# Designing a minibinder against Nocardia Lsr2

The target is the Lsr2 protein from Nocardia.

Target sequence: MAHRVLVTRVDDLDGESTADETVVFGLDGATYEIDLSAANAARLREQVEQWAERARKVRRTATSVRKPTTMTAVQSTAARQWARENGVTVSARGRVPGEVLRAYLDAGRSAAD

Starting binder sequence: SYEDAVVDEVVRRVRRLIEENGPSEEEVLNYTWMNLWAVYAERGLSGLSNAEVKRLFRRAWARAKAILARKRAQ

Backbone model:
Amino acid sequence: MAHRVLVTRVDDLDGESTADETVVFGLDGATYEIDLSAANAARLREQVEQWAERARKVRRTATSVRKPTTMTAVQSTAARQWARENGVTVSARGRVPGEVLRAYLDAGRSAAD
Amino acid sequence: SYEDAVVDEVVRRVRRLIEENGPSEEEVLNYTWMNLWAVYAERGLSGLSNAEVKRLFRRAWARAKAILARKRAQ
């Protein structure tokens, strides 16, 4: 019998959709990675294009673009610790399930309110 | 108190990120939440109620927002 652990990336913007791609973008010298559904990735690109159409283009090297990642090691550790304290079972290592990450992020937004 | 120590360390980490990177308010919120749980784990804390965690977070978050606002005024 095949054993399968289904690990699905969740869209970082809406917290519900399956992420289909990772988009890397930069602003003011900061570089970001975000996991998005195809629909949300297209929306992000369209929004950026609206501003770029009006902006002066500056040539820069593309070597500043980083390989996409789904989660930082520190964020994974934080999400697992939150999960432990809230009675949510997660593995000690590997990728944090998207629903756990979403719940962790939702809790942070709620705590801020 | 342990609460003061935790909050101070979280704020120290977030201040460094603010000063080095110029993050958005939402990014500072996420960094504060992330570092709270990292410090929680590093110090071996466990069993704090949701209200206690929320209090620690709000203390750190309020200070981080003030730092961000001061940085942007410069």

All structures and changes in binding described here are computed predictions, and none has been confirmed by measurement.

## Helix 3 and the target's C-terminal end

Round 1 changes the binder's R58 to histidine, and the prediction flags R58H as a possible large loss of affinity. In helix 3, R58 hydrogen-bonds to the backbone of target A111 and D113. Histidine has a shorter reach, but the variant has no reliable bound structure in which to check its contacts.

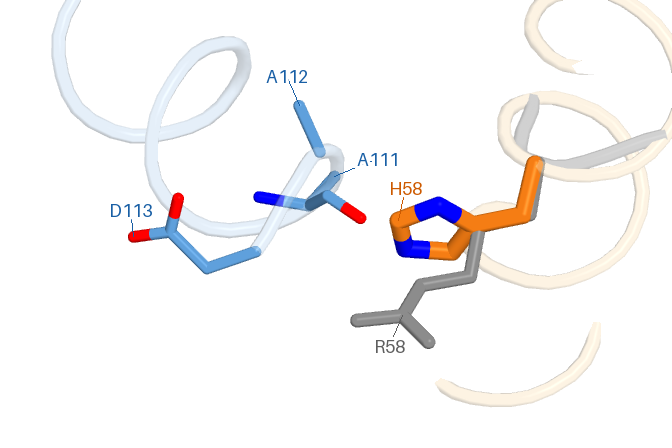
R58H is overlaid near target A111, A112 and D113, with the old side chain gray, the new one orange and target residues blue. Throughout, dashed lines are the polar contacts of just the one model drawn; some don't hold up in repeat predictions, and the text doesn't count them.

Round 2 introduces W33A, L45Q and F57S, which together are a large predicted setback for binding. W33, in helix 2, lies against target W82, Y104, A107 and G108, while F57, in helix 3, covers target A111 and A112. Loop residue L45 only grazes the target. No dependable complex emerges, plausibly because two large nonpolar side chains disappear at once.

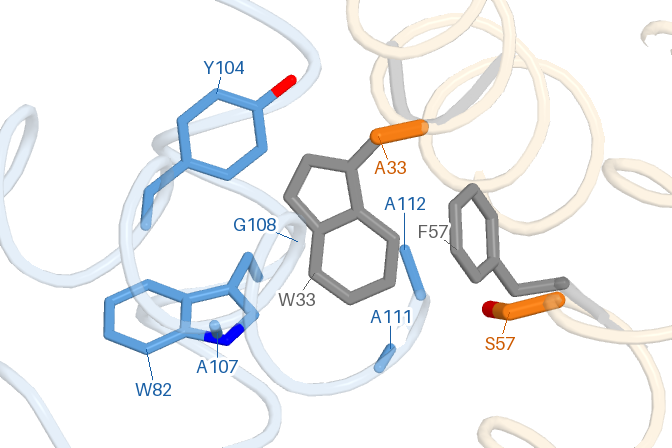
W33A and F57S are overlaid near target W82, Y104, A111 and A112.

## Helix 2 and its flanking residues

In round 3, the N21Y and Y40K variant is predicted to perform on par with the best design so far. Y21, in helix 1, gains a contact with target P68. In helix 2, K40 trades tyrosine's packing on target Q81 and E85, and its hydrogen bond to E85, for a salt bridge to E85. Helix 2 also gains target L105 but loses V74, Q75 and A78, so gains and losses may cancel. Neither change is kept.

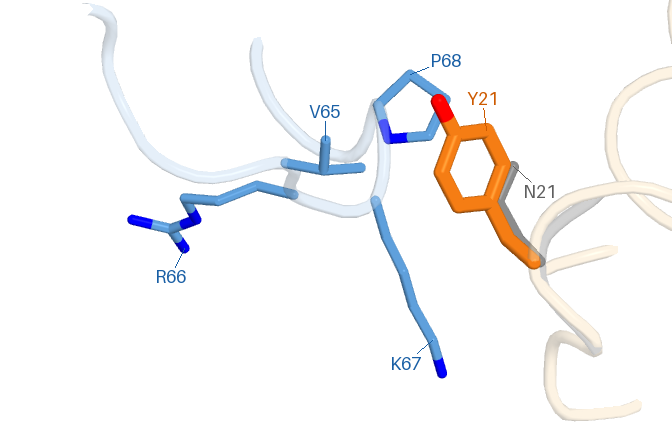
N21Y is overlaid near target V65, R66, K67 and P68.

Round 4 pairs G22D with Y40K, and according to the model, binding decreases. Loop position 22 has no steady target contact before or after. K40 again pairs with target E85 and binder N30 reaches target L105, but binder G47 loses its backbone hydrogen bond to E85. A new salt bridge does not guarantee a better interface.

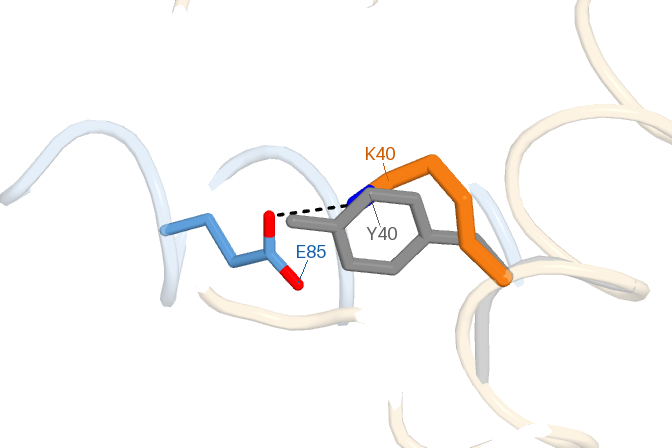
Y40K is overlaid beside target E85.

Round 5 combines E20R and K54R, which the calculations indicate strongly disfavor complex formation. E20, in helix 1, has no steady target contact, while K54, in helix 3, rests on target A111. One change reverses a charge and the other enlarges a cationic group. With no credible complex, their effects cannot be separated.

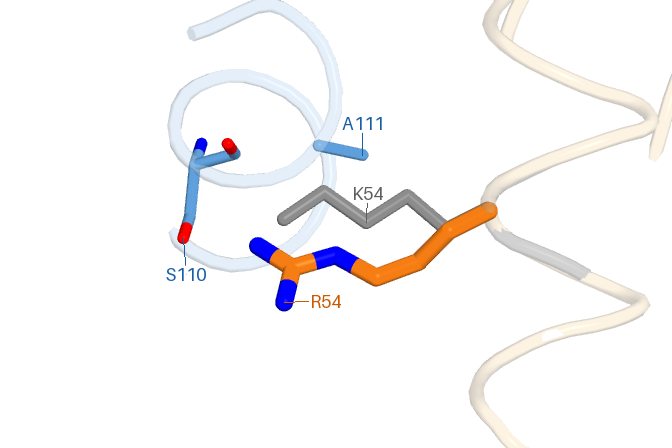
K54R is overlaid near target S110 and A111.

In round 6, Y40H with G47R is flagged as a possible affinity loss. H40 keeps a hydrogen bond to target E85 but loses tyrosine's packing, while R47 lies against E85 and bonds to its backbone. Binder L48 adds a backbone bond there too. However, binder K54 leaves target A111 and R58 loses its bond to target D113, suggesting that gains at one edge come at the other's expense.

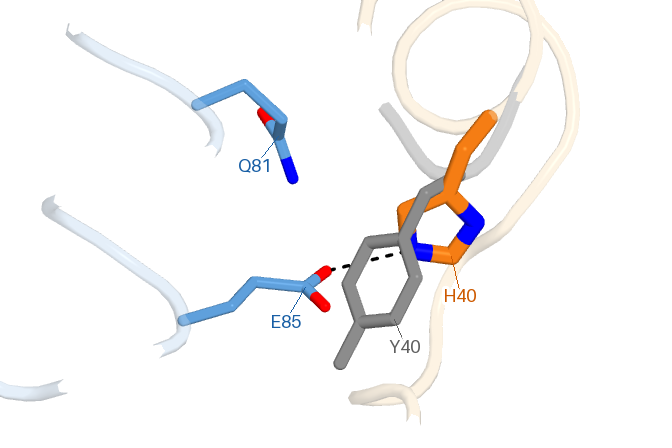
Y40H is shown with target Q81 and E85.

Round 7 makes the single change E26D, a large predicted setback for binding. E26, in helix 2, has no steady target contact, and aspartate keeps its charge, yet the variant finds no reliable placement. The contacts do not explain this.

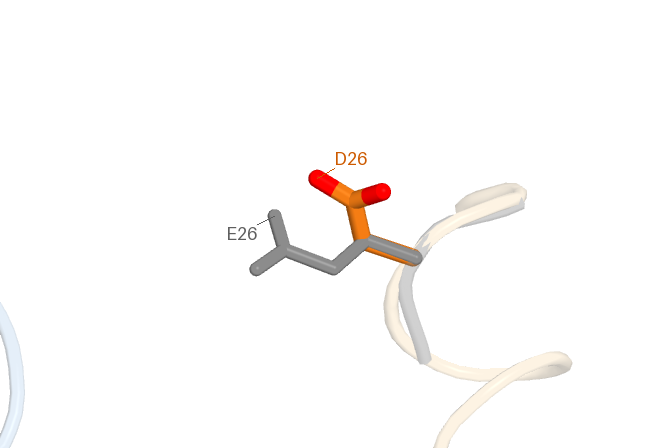
E26D is overlaid, with no target residue close enough to be drawn.

## The surface around target A111 and A112

In round 8, the G22D and R58H variant is predicted to outperform the best design so far, and both changes are carried forward. H58 keeps the hydrogen bond to the backbone of target A111, gives up D113 and packs against A112. Binder W33 gains target A111, while W61 loses A112. Since R58H alone fares badly, D22 matters in this pairing despite having no steady target contact. It may act by restricting the loop, since aspartate is less flexible than glycine.

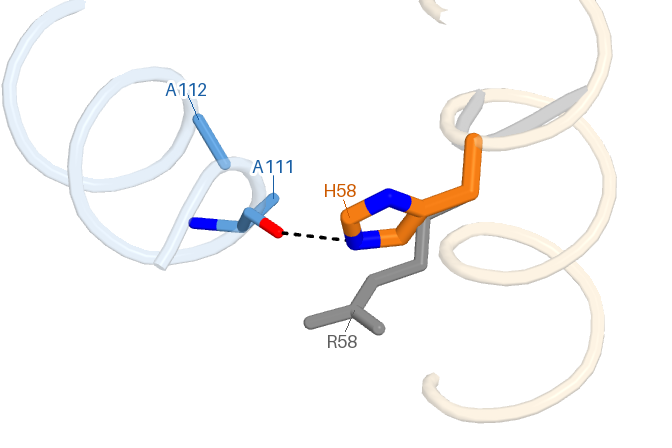
R58H is overlaid beside target A111 and A112.

Round 9 tests L29F, which the model says sharply decreases binding. L29, in helix 2, sits against target A112. The variant yields no trustworthy complex, perhaps because a rigid ring cannot fit where leucine does.

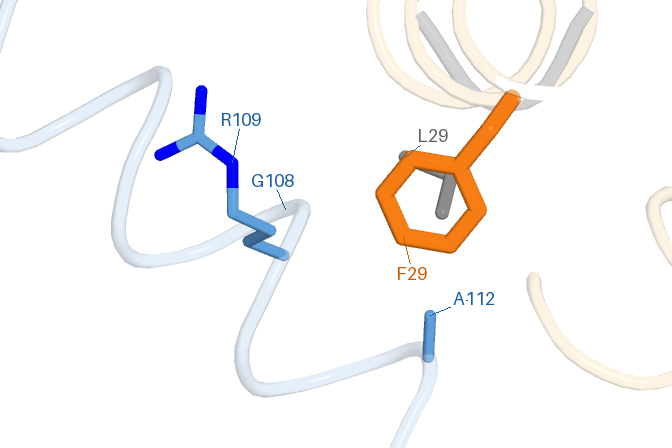
L29F is overlaid near target G108, R109 and A112.

Round 10 combines W33F, H58R and A73K, and the calculations indicate that they strongly disfavor association. W33 spans target Y104, A107, G108 and A111 and hydrogen-bonds to the Y104 backbone. Phenylalanine is smaller and has no side-chain donor. H58R also replaces the ring on target A112, while A73 in helix 3 has no steady contact. No convincing complex forms, and no single change can be blamed.

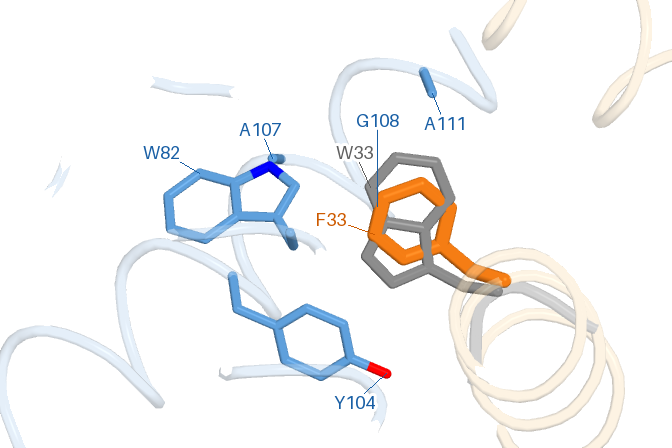
W33F is overlaid near target W82, Y104, A107, G108 and A111.

## Helix 1 and the aromatic face of helix 2

In round 11, E20K is flagged as a possible large affinity loss. E20 has no steady target contact to lose, yet the variant has no reliable bound structure. Both positive replacements tried here fare badly, so repulsion from the arginine-rich target is a possible cause.

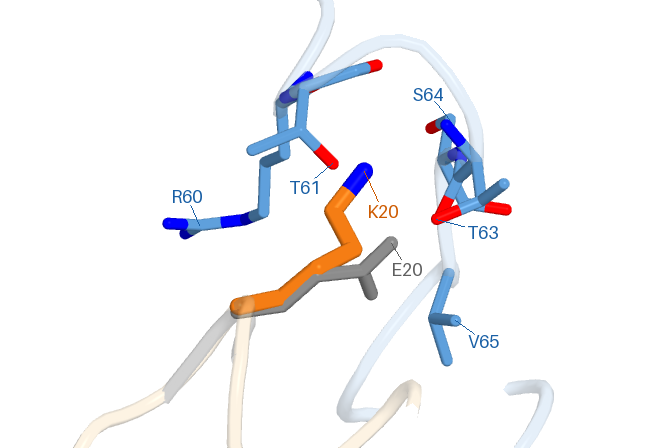
E20K is overlaid near target R60, T61, T63, S64 and V65.

Round 12 introduces W33Y, M34Y and S46K, together a large predicted setback. Tyrosine changes the shape and donor position that W33 presents to target Y104. It also replaces the flexible M34, which fits against target M71, V74 and Q75. Loop residue S46 only brushes target E85. The complex is unresolved, as in every variant lacking W33, although that position is never changed alone.

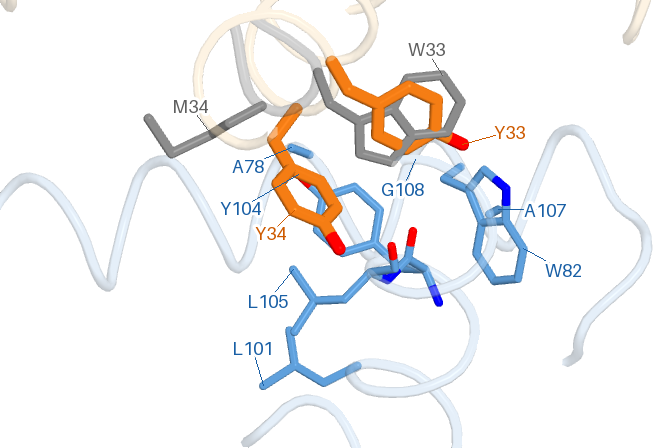
W33Y and M34Y are overlaid near target A78, W82, Y104 and L105.

In round 13, the W37F variant is predicted to perform far worse than the best design so far. W37, in helix 2, covers target A78, Q81, W82 and E85. With phenylalanine there is no dependable complex, suggesting that this patch needs the breadth of tryptophan's two rings.

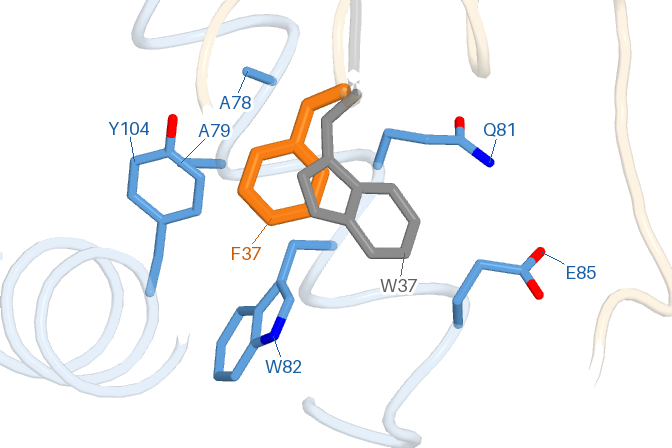
W37F is overlaid near target A78, Q81, W82 and E85.

## The edges of the interface

Round 14 tests L48R, which according to the model increases binding, and the change is kept. Loop residue L48 only skims target E85, whereas R48 bonds to it through the binder's backbone. Binder L45 gains a backbone bond to target Q81 and W61 regains target A112, while Y40 loses its packing and hydrogen bond. No salt bridge appears, so the benefit may come from a better-seated loop.

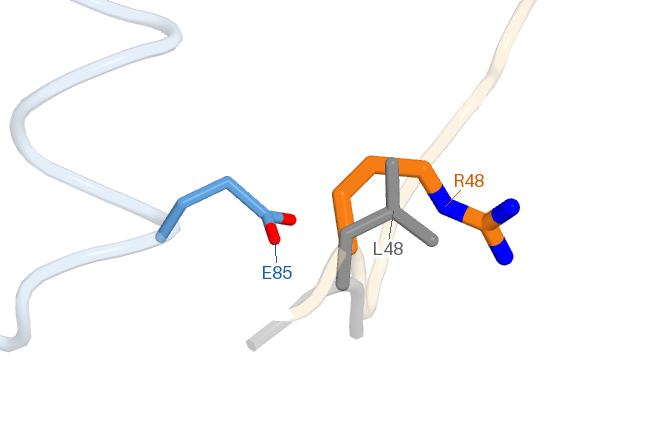
L48R is shown with target E85.

Round 15 combines E26R, K54N and H58F, which the calculations indicate strongly disfavor the complex. E26 now lies just within reach of target R109, which could repel an arginine. K54 is only marginally in contact with target A111, and phenylalanine cannot reproduce a side-chain hydrogen bond from H58. Without a reliable structure, these remain untested explanations.

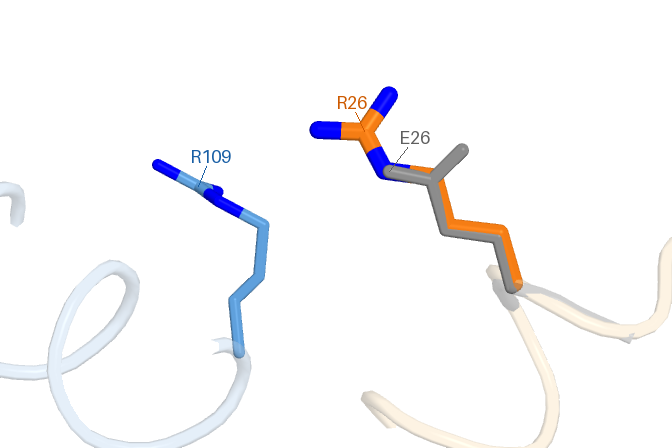
E26R is overlaid beside target R109.

In round 16, N21Y, N35V and A38F are flagged as a possible affinity gain, and all three are carried forward. Y21 rests on target M71. In helix 2, F38 packs against target V74 and T77, where alanine only grazed V74 and A78, and V35 gives up asparagine's faint contact with V74. The rings plausibly bury more nonpolar surface, but no change is tested alone.

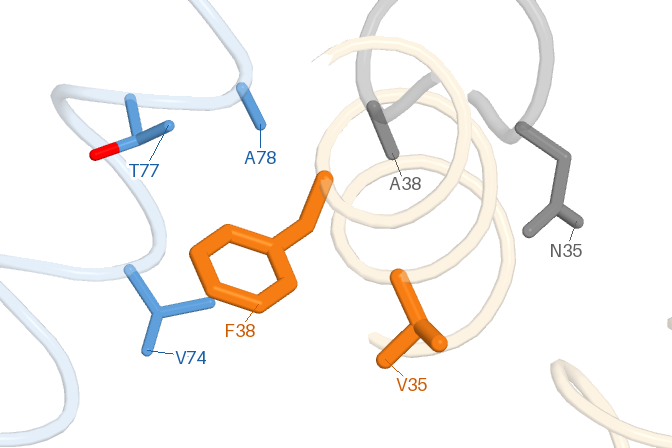
A38F and N35V are shown with target V74, T77 and A78.

Round 17 introduces E26D and Y40K, a large predicted setback for binding. E26 now forms a salt bridge with target R109, while Y40 has only slight contact with target Q81. No credible complex results. Aspartate may be too short for the bridge, but E26D also fares badly in round 7, before the bridge exists, so that cannot be the whole explanation.

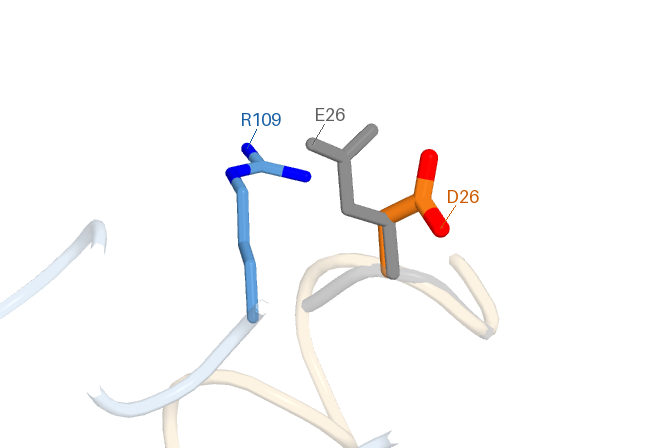
E26D is overlaid beside target R109.

In round 18, the Y40K and K54R variant is predicted to perform far worse than the best design so far. K40 forms a salt bridge with target E85, and R54 goes from lysine's marginal contacts to packing on target A111 and bonding to the S110 backbone. However, binder L45, G47 and R48 all lose their backbone bonds to target Q81 or E85, which probably outweighs the additions.

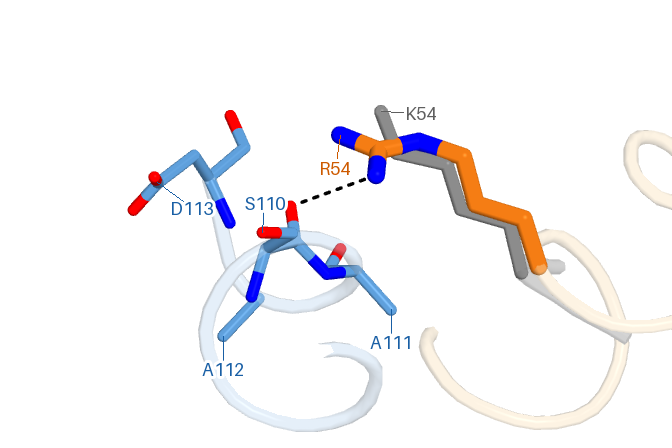
K54R is shown with target S110, A111, A112 and D113.

## What the target wants from a binder

The best design overall comes from round 16 and carries N21Y, G22D, N35V, A38F, L48R and R58H. It is predicted to bind far better than the starting design, with a confidently modelled interface.

Final binder sequence: SYEDAVVDEVVRRVRRLIEEYDPSEEEVLNYTWMVLWFVYAERGLSGRSNAEVKRLFHRAWARAKAILARKRAQ

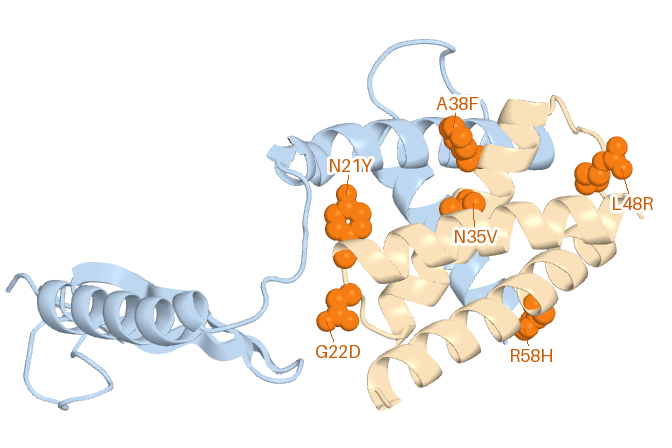
The final complex shows the target in pale blue, the binder in pale orange and the side chains that differ from the start as orange spheres.

The predictions favor a broad nonpolar face on binder helix 2. Tryptophan suits position 33, against target Y104 to A111, and position 37, against target A78 to E85. Flexible M34 and aromatic Y21, Y31 and F38 together cover the target's M71 to T77 patch. Around target A111 and A112, the favored design uses L29, F57, W61 and a hydrogen-bonding histidine at 58, the last supported only alongside D22.

At the edges, the predictions favor glutamate at binder position 26, facing target R109, and arginine at 48, in a loop whose backbone bonds to target Q81 and E85. They argue against shrinking either interface tryptophan, enlarging L29, shortening E26 or placing a positive charge at 20. No combination containing Y40K or K54R improves predicted binding, so a new contact is best judged together with the contacts lost when it forms.